How does an antibody grip a surface made mostly of loops, where acidic side chains, basic ones and small hydrophobic patches lie close together? That is the problem posed by this site on the RlpA-like protein double-psi beta-barrel domain-containing protein from Tieghemiomyces parasiticus.

Target sequence: MTSILTPPIVAATKTVPAFRQEDHVMVGSCNIRCEPGSLWISLGSAEMQNPPNPNSNPKCGKLATVTFDGGPPLNLTITDTCDDCGHNGYAVAVSGAAAKALGPKFMALDRPDITYSINS

Starting antibody Fv: VH: QVQLQESGPGLVAPSQSLSITCTVSGFSLTSYLINWVRQPPGKGLEWLGMIISEGSTDYNSALKSRLSISKDNSKSQVFLKMNSLHTDDTARYYCARYASVNPDYWGQGTTLTVSS VL: DIVLTQSPASLSASVGETVTITCRASGNTYLRVAWYQQKQGKSPQLLVYYRKNLADGVPSRFSGSGSGTQYSLKINSLQPDDFGSYYCQHLFRSQNTFGGGTKLEIK

Modelled complex:
Amino acid sequence: MTSILTPPIVAATKTVPAFRQEDHVMVGSCNIRCEPGSLWISLGSAEMQNPPNPNSNPKCGKLATVTFDGGPPLNLTITDTCDDCGHNGYAVAVSGAAAKALGPKFMALDRPDITYSINS
Amino acid sequence: QVQLQESGPGLVAPSQSLSITCTVSGFSLTSYLINWVRQPPGKGLEWLGMIISEGSTDYNSALKSRLSISKDNSKSQVFLKMNSLHTDDTARYYCARYASVNPDYWGQGTTLTVSS
Amino acid sequence: DIVLTQSPASLSASVGETVTITCRASGNTYLRVAWYQQKQGKSPQLLVYYRKNLADGVPSRFSGSGSGTQYSLKINSLQPDDFGSYYCQHLFRSQNTFGGGTKLEIK
């Protein structure tokens, strides 16, 4: 009798283009104030799937783990929605501070691919 | 059901201070942010500032030294205070509810006249 | 601070025509642009947010577009109820300033 092995449950990951935003004060769709130097991510509209009040999105304030080019993971706070970043609504934007933390190779590219997963 | 109602003094002398109250109903100030906007007679809209649900504020940089926005969540009230009034401050003052990037409800506005 | 320049300042058009109003920003607003309609004696009402999303109850003959520093509001097949003033607003850098407005009048 052969047993059926189920694969281990792995956090879903996506590889998507990432935009770098200017490091500035903002309040995004999550109604969370972001100061310059903070580490945040704006997820695409297809990932966010905002309710009628975007402030009430359960992803708001949670962490997304981002990697670039096989480098160390970086935790970014989900604070905003990139409603028209492209890639079928899955492209993202990262804060200027996050871009610097991803390193000089990331900073040298226009729209580099990153891999992210949302912490559960 | 969502409503915003501004109330203020109507007429104030120059150099005095102003307080306008925005009373809201049909939603909680802990879930939405409030913007203040004014419109001088016959002119366009001018953003004054905002208060977000957690209580922090941002102001129009040209007016920041004279403005203060605060709220009382339990009374469903947001307050706009302005010092050192000038006749150029004559305008209709509005409060508006924003769900961050989609402002969806405005009050009727209240007229402030600044004259001697 | 980002300055919004709206054009034209005024516009005359007939019912059934299509019009386009533009809003140019002095810097990138990252799609955080909204459009409002204000009829005489009334409060402003949201038409479009985040450059292209229609607010609830807004007819599909309104559309928003743009990116970077250039944004547009298009109104197809003008109706009598569409005449009034239109404003753009950016919601960037926590400085939610308005454009100067466009008055749309019946020809």

All structures and outcomes here are computed, not measured, and reflect how a structure prediction model rates each interface. Numbering runs sequentially along each chain. Antibody residues are marked heavy or light, and unmarked residues are the target's. Each mutant is built on, and compared with, the best design so far, the incumbent.

Problem: What does heavy I52E do to the starting design?

Solution: It is predicted to be harmful and is dropped. Heavy Ile52, in CDR-H2, rests against Val27 and Arg33, whereas the mutant cannot be placed reliably. Glutamate could in principle pair with arginine, but a charge probably suits the neighbouring valine poorly.

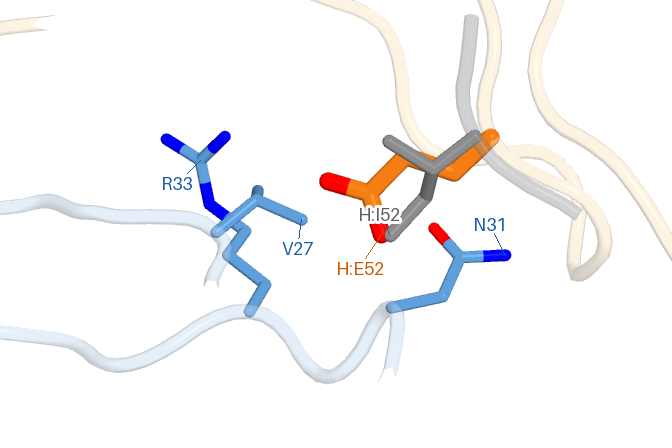
Heavy I52E overlaid on the earlier pose near Val27, Asn31 and Arg33, with the old side chain gray, the new one orange and target residues blue. Here and below, any dashes link polar atoms that lie close in one sampled model; the text follows the consensus of the predictions, so the two can differ.

Problem: How does heavy A99N fare with light R32K?

Solution: The pair brings a predicted gain and becomes the incumbent. In CDR-H3, heavy Asn99 lies against Pro54, which alanine only grazes. Light Lys32 keeps the salt bridge to Asp80 but gives up arginine's contact with Met26. Either mutation could be responsible.

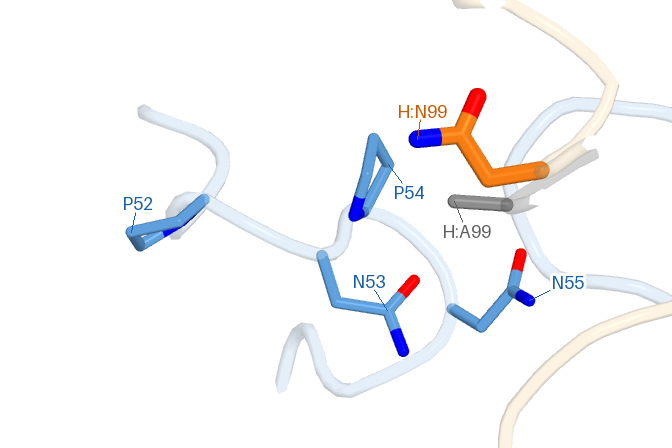
Heavy A99N beside Pro52, Asn53, Pro54 and Asn55.

Problem: What follows from heavy L33E/N99G/S100A plus light Y50L?

Solution: A large predicted loss follows, so the incumbent stays. The replaced residues hold separate spots: heavy Leu33 meets Asn31, heavy Asn99 meets Pro54, and heavy Ser100 and light Tyr50 hydrogen-bond to the backbones of Gly28 and Asp83, respectively. The mutant has no dependable pose, and the blame cannot be divided.

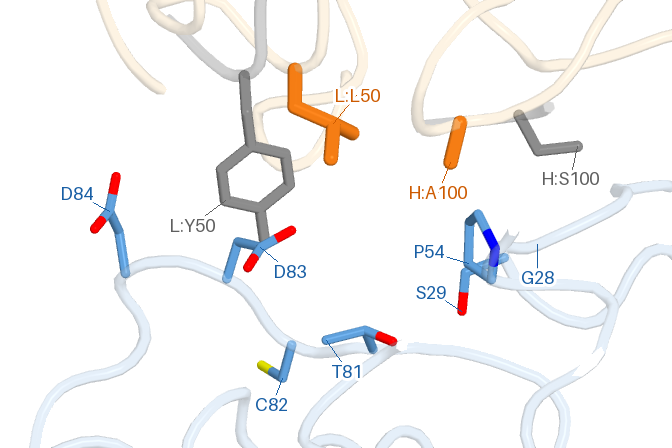
Heavy S100A and light Y50L with Gly28, Ser29, Pro54 and Thr81 through Asp84.

Problem: Does heavy Y32I with light R93M help or hurt?

Solution: It is far inferior by the score and is discarded. In the incumbent, heavy Tyr32 leans on Asn53, while light Arg93 pairs with Glu22 and touches His24. The mutant's placement is uncertain, but losing the ring, the charge or both may explain the result.

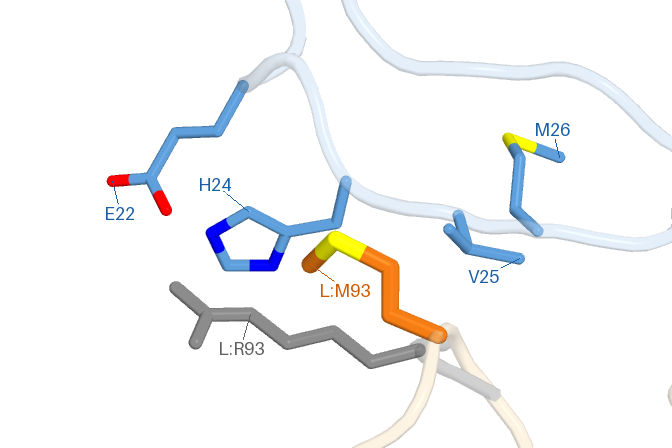
Light R93M near Glu22, His24, Val25 and Met26.

Problem: What about light L31R/S94V?

Solution: It is predicted to be helpful and is carried forward. The contacts hardly change and do not explain why. Light Arg31, like leucine, only skirts Asp83 and Asp84, and light Val94 keeps serine's packing and backbone hydrogen bond with Val25. Longer-range charge attraction or a better hydrophobic match could contribute.

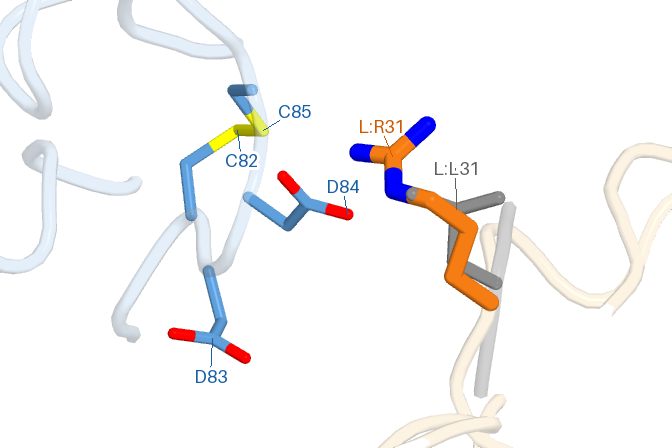
Light L31R beside Cys82, Asp83, Asp84 and Cys85.

Problem: How does heavy S56V/T57S/V101I with light K52S compare?

Solution: It is inferior by the score and is set aside. Heavy Ile101 loses valine's packing against Ser29 and Pro54, and light Ser52 offers Asp84 a hydrogen bond in place of lysine's salt bridge. Either may matter more than heavy positions 56 and 57, which scarcely reach Arg33 to begin with.

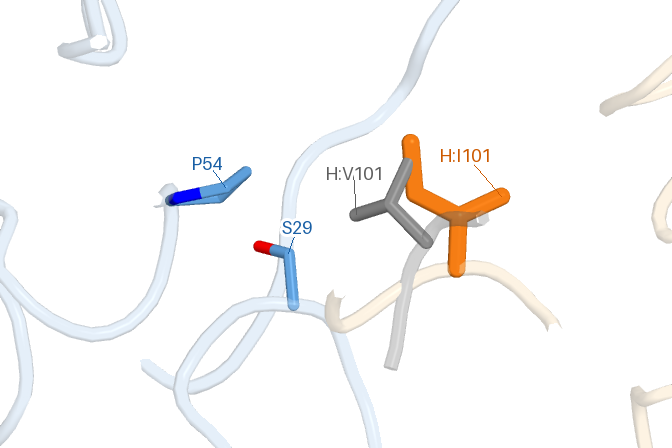
Heavy V101I with Ser29 and Pro54.

Problem: What happens with heavy S100G alone?

Solution: It yields a predicted gain and a new incumbent. Heavy Ser100 bonds to the Gly28 backbone and presses against Ser29, whereas glycine bonds to Ser29 backbone to backbone. Removing the side chain plausibly lets the loops fit together more comfortably.

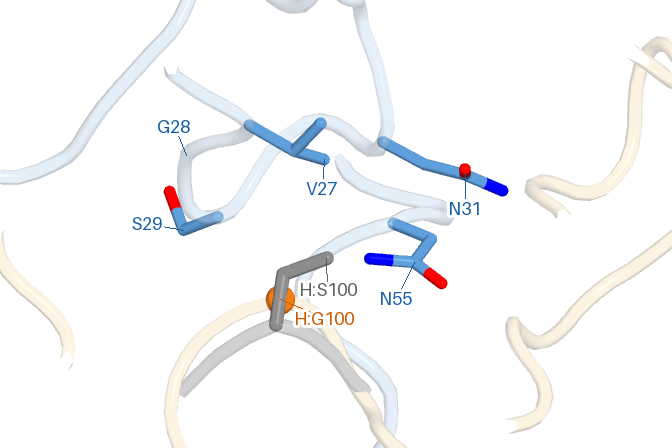
Heavy S100G among Val27, Gly28, Ser29, Asn31 and Asn55.

Problem: And heavy G100T, at the same position?

Solution: Threonine is predicted to be harmful, so glycine remains. Heavy Thr100 packs against Gly28 and Ser29 and hydrogen-bonds to their backbones, replacing glycine's main-chain pairing. Extra contact need not help, and here the branched side chain may crowd the loop.

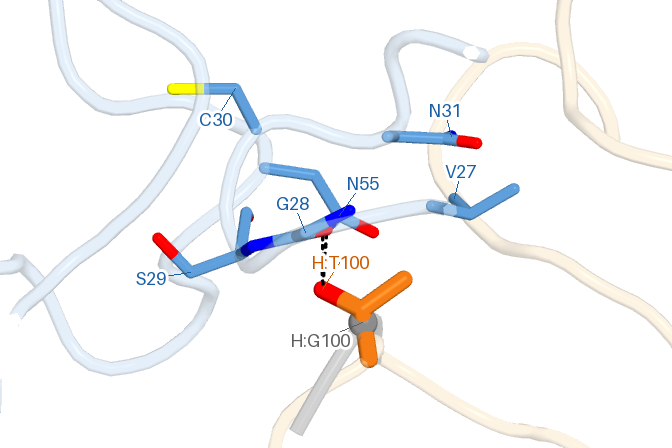
Heavy G100T with Val27 through Asn31, and Asn55.

Problem: What is the effect of heavy S31T/S53L with light Y30L/R31N?

Solution: The predicted loss is large, and none is kept. Heavy Leu53 still touches Asn31 but lacks serine's hydrogen bonds to it, and light Asn31 removes a positive charge near Asp83 and Asp84. Heavy Thr31 and light Leu30 preserve contacts with Asn53 and Gln21, respectively. The polar losses are reasonable suspects, though neither is isolated.

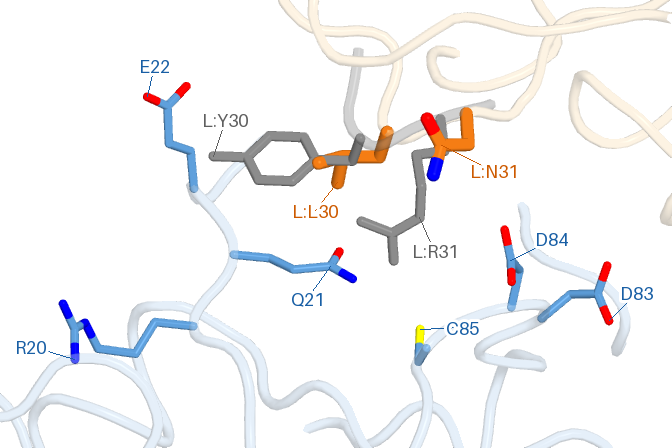
Light Y30L/R31N with Arg20 through Glu22 and Asp83 through Cys85.

Problem: Where does heavy I52L/D58A with light N53K/Q95P land?

Solution: It is superior by the score and takes over. Heavy Leu52 extends its packing from Val27 to Ile32 and Arg33. Heavy Ala58 forfeits a salt bridge to Arg33, which now bonds to the backbone of heavy Thr57. Light Lys53 turns a hydrogen bond with Asp83 into a salt bridge, while light Pro95 makes no lasting contact. Together, the new interactions apparently outweigh the lost one.

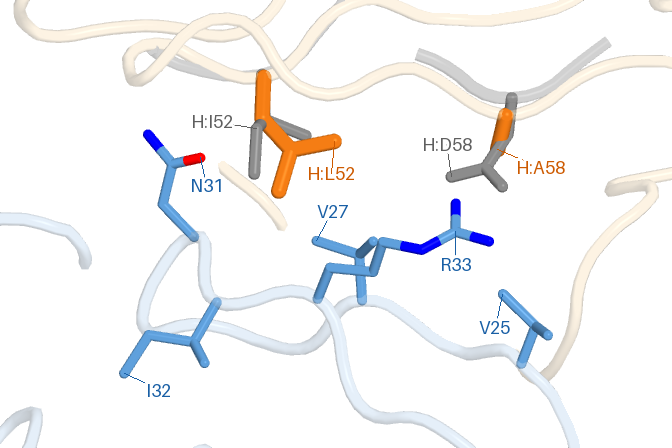
Heavy I52L/D58A near Val25, Val27, Asn31, Ile32 and Arg33.

Problem: What does light R31Y change?

Solution: It is predicted to be harmless but no real improvement, so arginine stays. Light Tyr31 bonds to the Thr81 backbone and lies against Cys82, Asp83 and Cys85, a loop that arginine merely brushes. Packing may simply be substituting for charge attraction.

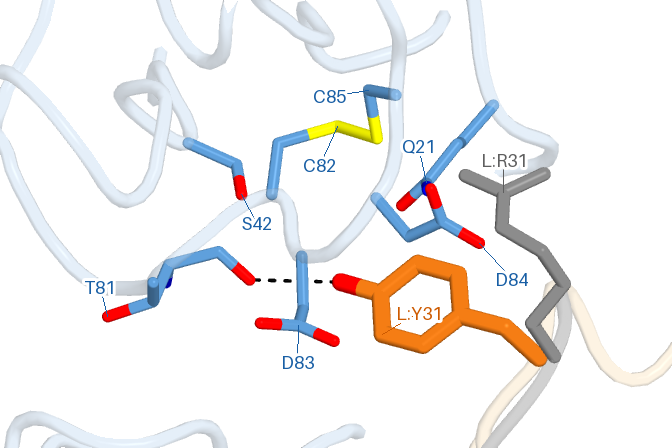
Light R31Y with Gln21, Ser42 and Thr81 through Cys85.

Problem: How does heavy G100S do alongside light R31G/F92Q/V94P?

Solution: It is predicted to be very harmful, and the incumbent holds. Light Pro94 loses the backbone hydrogen bond to Val25, probably because proline has no amide hydrogen. Light Gln92 trades His24 packing for a bond to Gln21, and light Gly31 falls out of contact. Heavy Ser100 touches Ser29 and Pro54 but reverses an earlier predicted gain. The damage may well be shared.

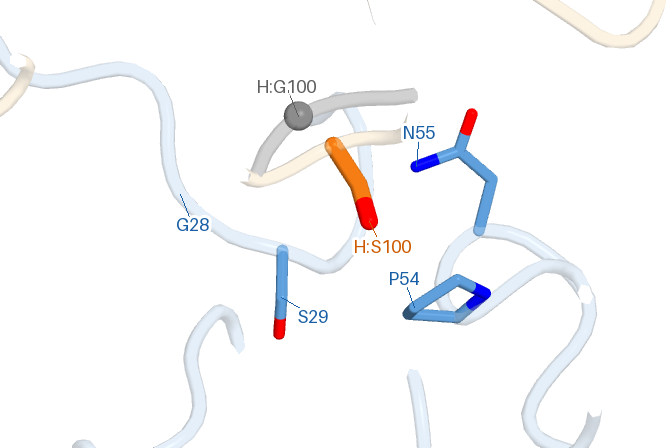
Heavy G100S beside Gly28, Ser29, Pro54 and Asn55.

Problem: What comes of heavy S56E with light K52S?

Solution: The mutant is far inferior by the score and is dropped. Heavy Glu56 settles against Arg33, which serine hardly reaches, but forms no salt bridge. Light Ser52 abandons the bridge to Asp84. Since light K52S also appears in an earlier losing mutant, it is the likelier culprit.

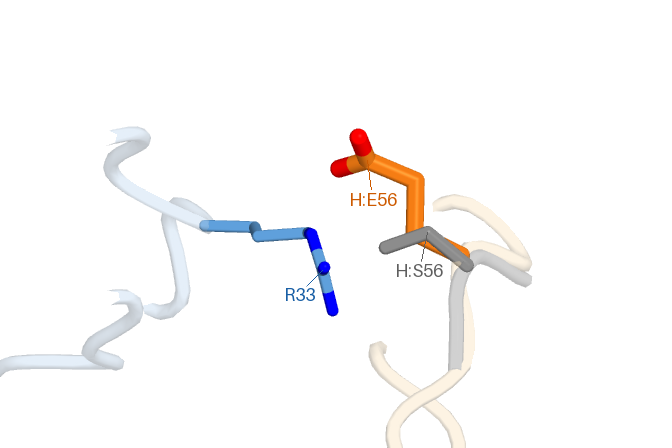
Heavy S56E next to Arg33.

Problem: How does heavy S31D/E54S/S56E with light F92N perform?

Solution: It gives a predicted gain and becomes the incumbent. Light Asn92 exchanges phenylalanine's His24 packing for a hydrogen bond to Gln21. Heavy Asp31 keeps its backbone bond to Asn53, heavy Ser54 stays clear of the target, and heavy Glu56 only grazes Arg33. No single mutation earns the credit, but the tolerance of heavy S56E here adds to the suspicion on light K52S.

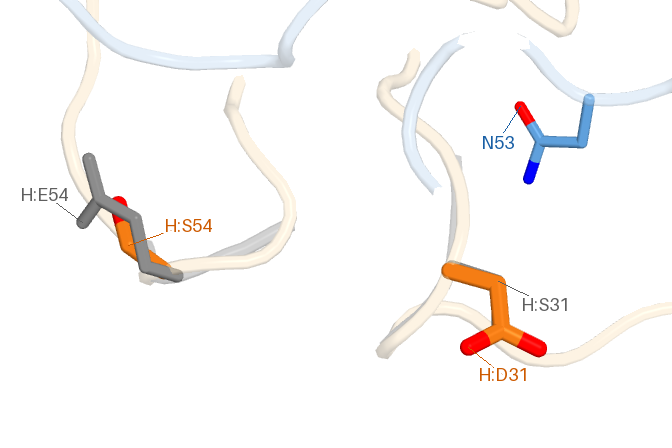
Heavy S31D/E54S with Asn53.

Problem: What results from heavy Y32W/L33I/S53H/Y98W?

Solution: The result is a predicted loss, leaving the incumbent in place. Heavy Trp32 and heavy Ile33 retain packing against Asn53 and Asn31, respectively, and heavy Trp98 remains marginal. Heavy His53, however, loses serine's hydrogen bonds to Asn31, and CDR-H3 sheds contacts with Ser29, Pro54 and Asn55. The larger rings may displace that loop.

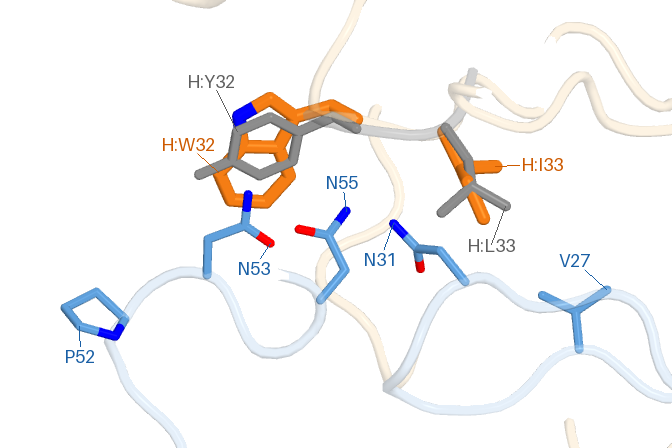
Heavy Y32W/L33I near Val27, Asn31, Pro52, Asn53 and Asn55.

The overall best design carries heavy S31D/I52L/E54S/S56E/D58A/A99N/S100G and light L31R/R32K/N53K/F92N/S94V/Q95P. It is far superior to the start by the score, and its interface is modelled with confidence.

Final sequence: VH: QVQLQESGPGLVAPSQSLSITCTVSGFSLTDYLINWVRQPPGKGLEWLGMILSSGETAYNSALKSRLSISKDNSKSQVFLKMNSLHTDDTARYYCARYNGVNPDYWGQGTTLTVSS VL: DIVLTQSPASLSASVGETVTITCRASGNTYRKVAWYQQKQGKSPQLLVYYRKKLADGVPSRFSGSGSGTQYSLKINSLQPDDFGSYYCQHLNRVPNTFGGGTKLEIK

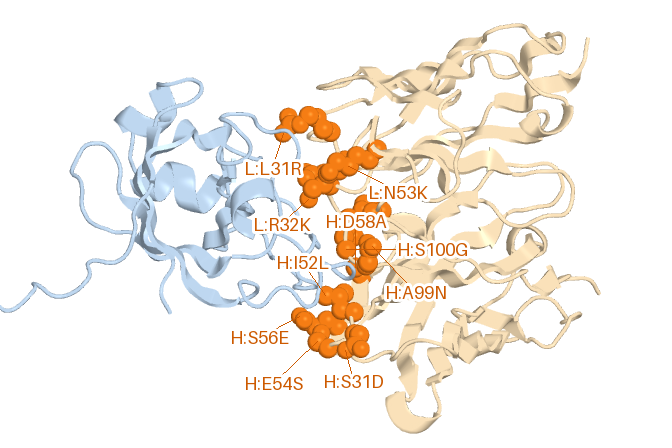
The final complex, with the target pale blue, the antibody pale orange and side chains that differ from the start as orange spheres.

The predictions favor a light chain that meets the target's acidic loop with positive charge: light Lys32 at Asp80, light Lys53 at Asp83, and light Arg51 and light Lys52 at Asp84. Light Tyr50 adds packing there, while light Asn92, light Arg93 and light Val94 engage Gln21, His24 and Val25 in turn.

On the heavy chain, they favor a hydrophobic residue at position 52 against Val27, a small hydrogen-bonding one at 53 for Asn31, and glycine at 100 against the Ser29 backbone. Heavy Tyr32, heavy Asn99 and heavy Val101 cover the stretch from Asn53 to Asn55.

The clearest things to avoid are glutamate at heavy 52 and serine or threonine at heavy 100. Combined mutants also argue, less directly, against bulk at heavy 53, proline at light 94 and removing the charge from light 52 or light 93.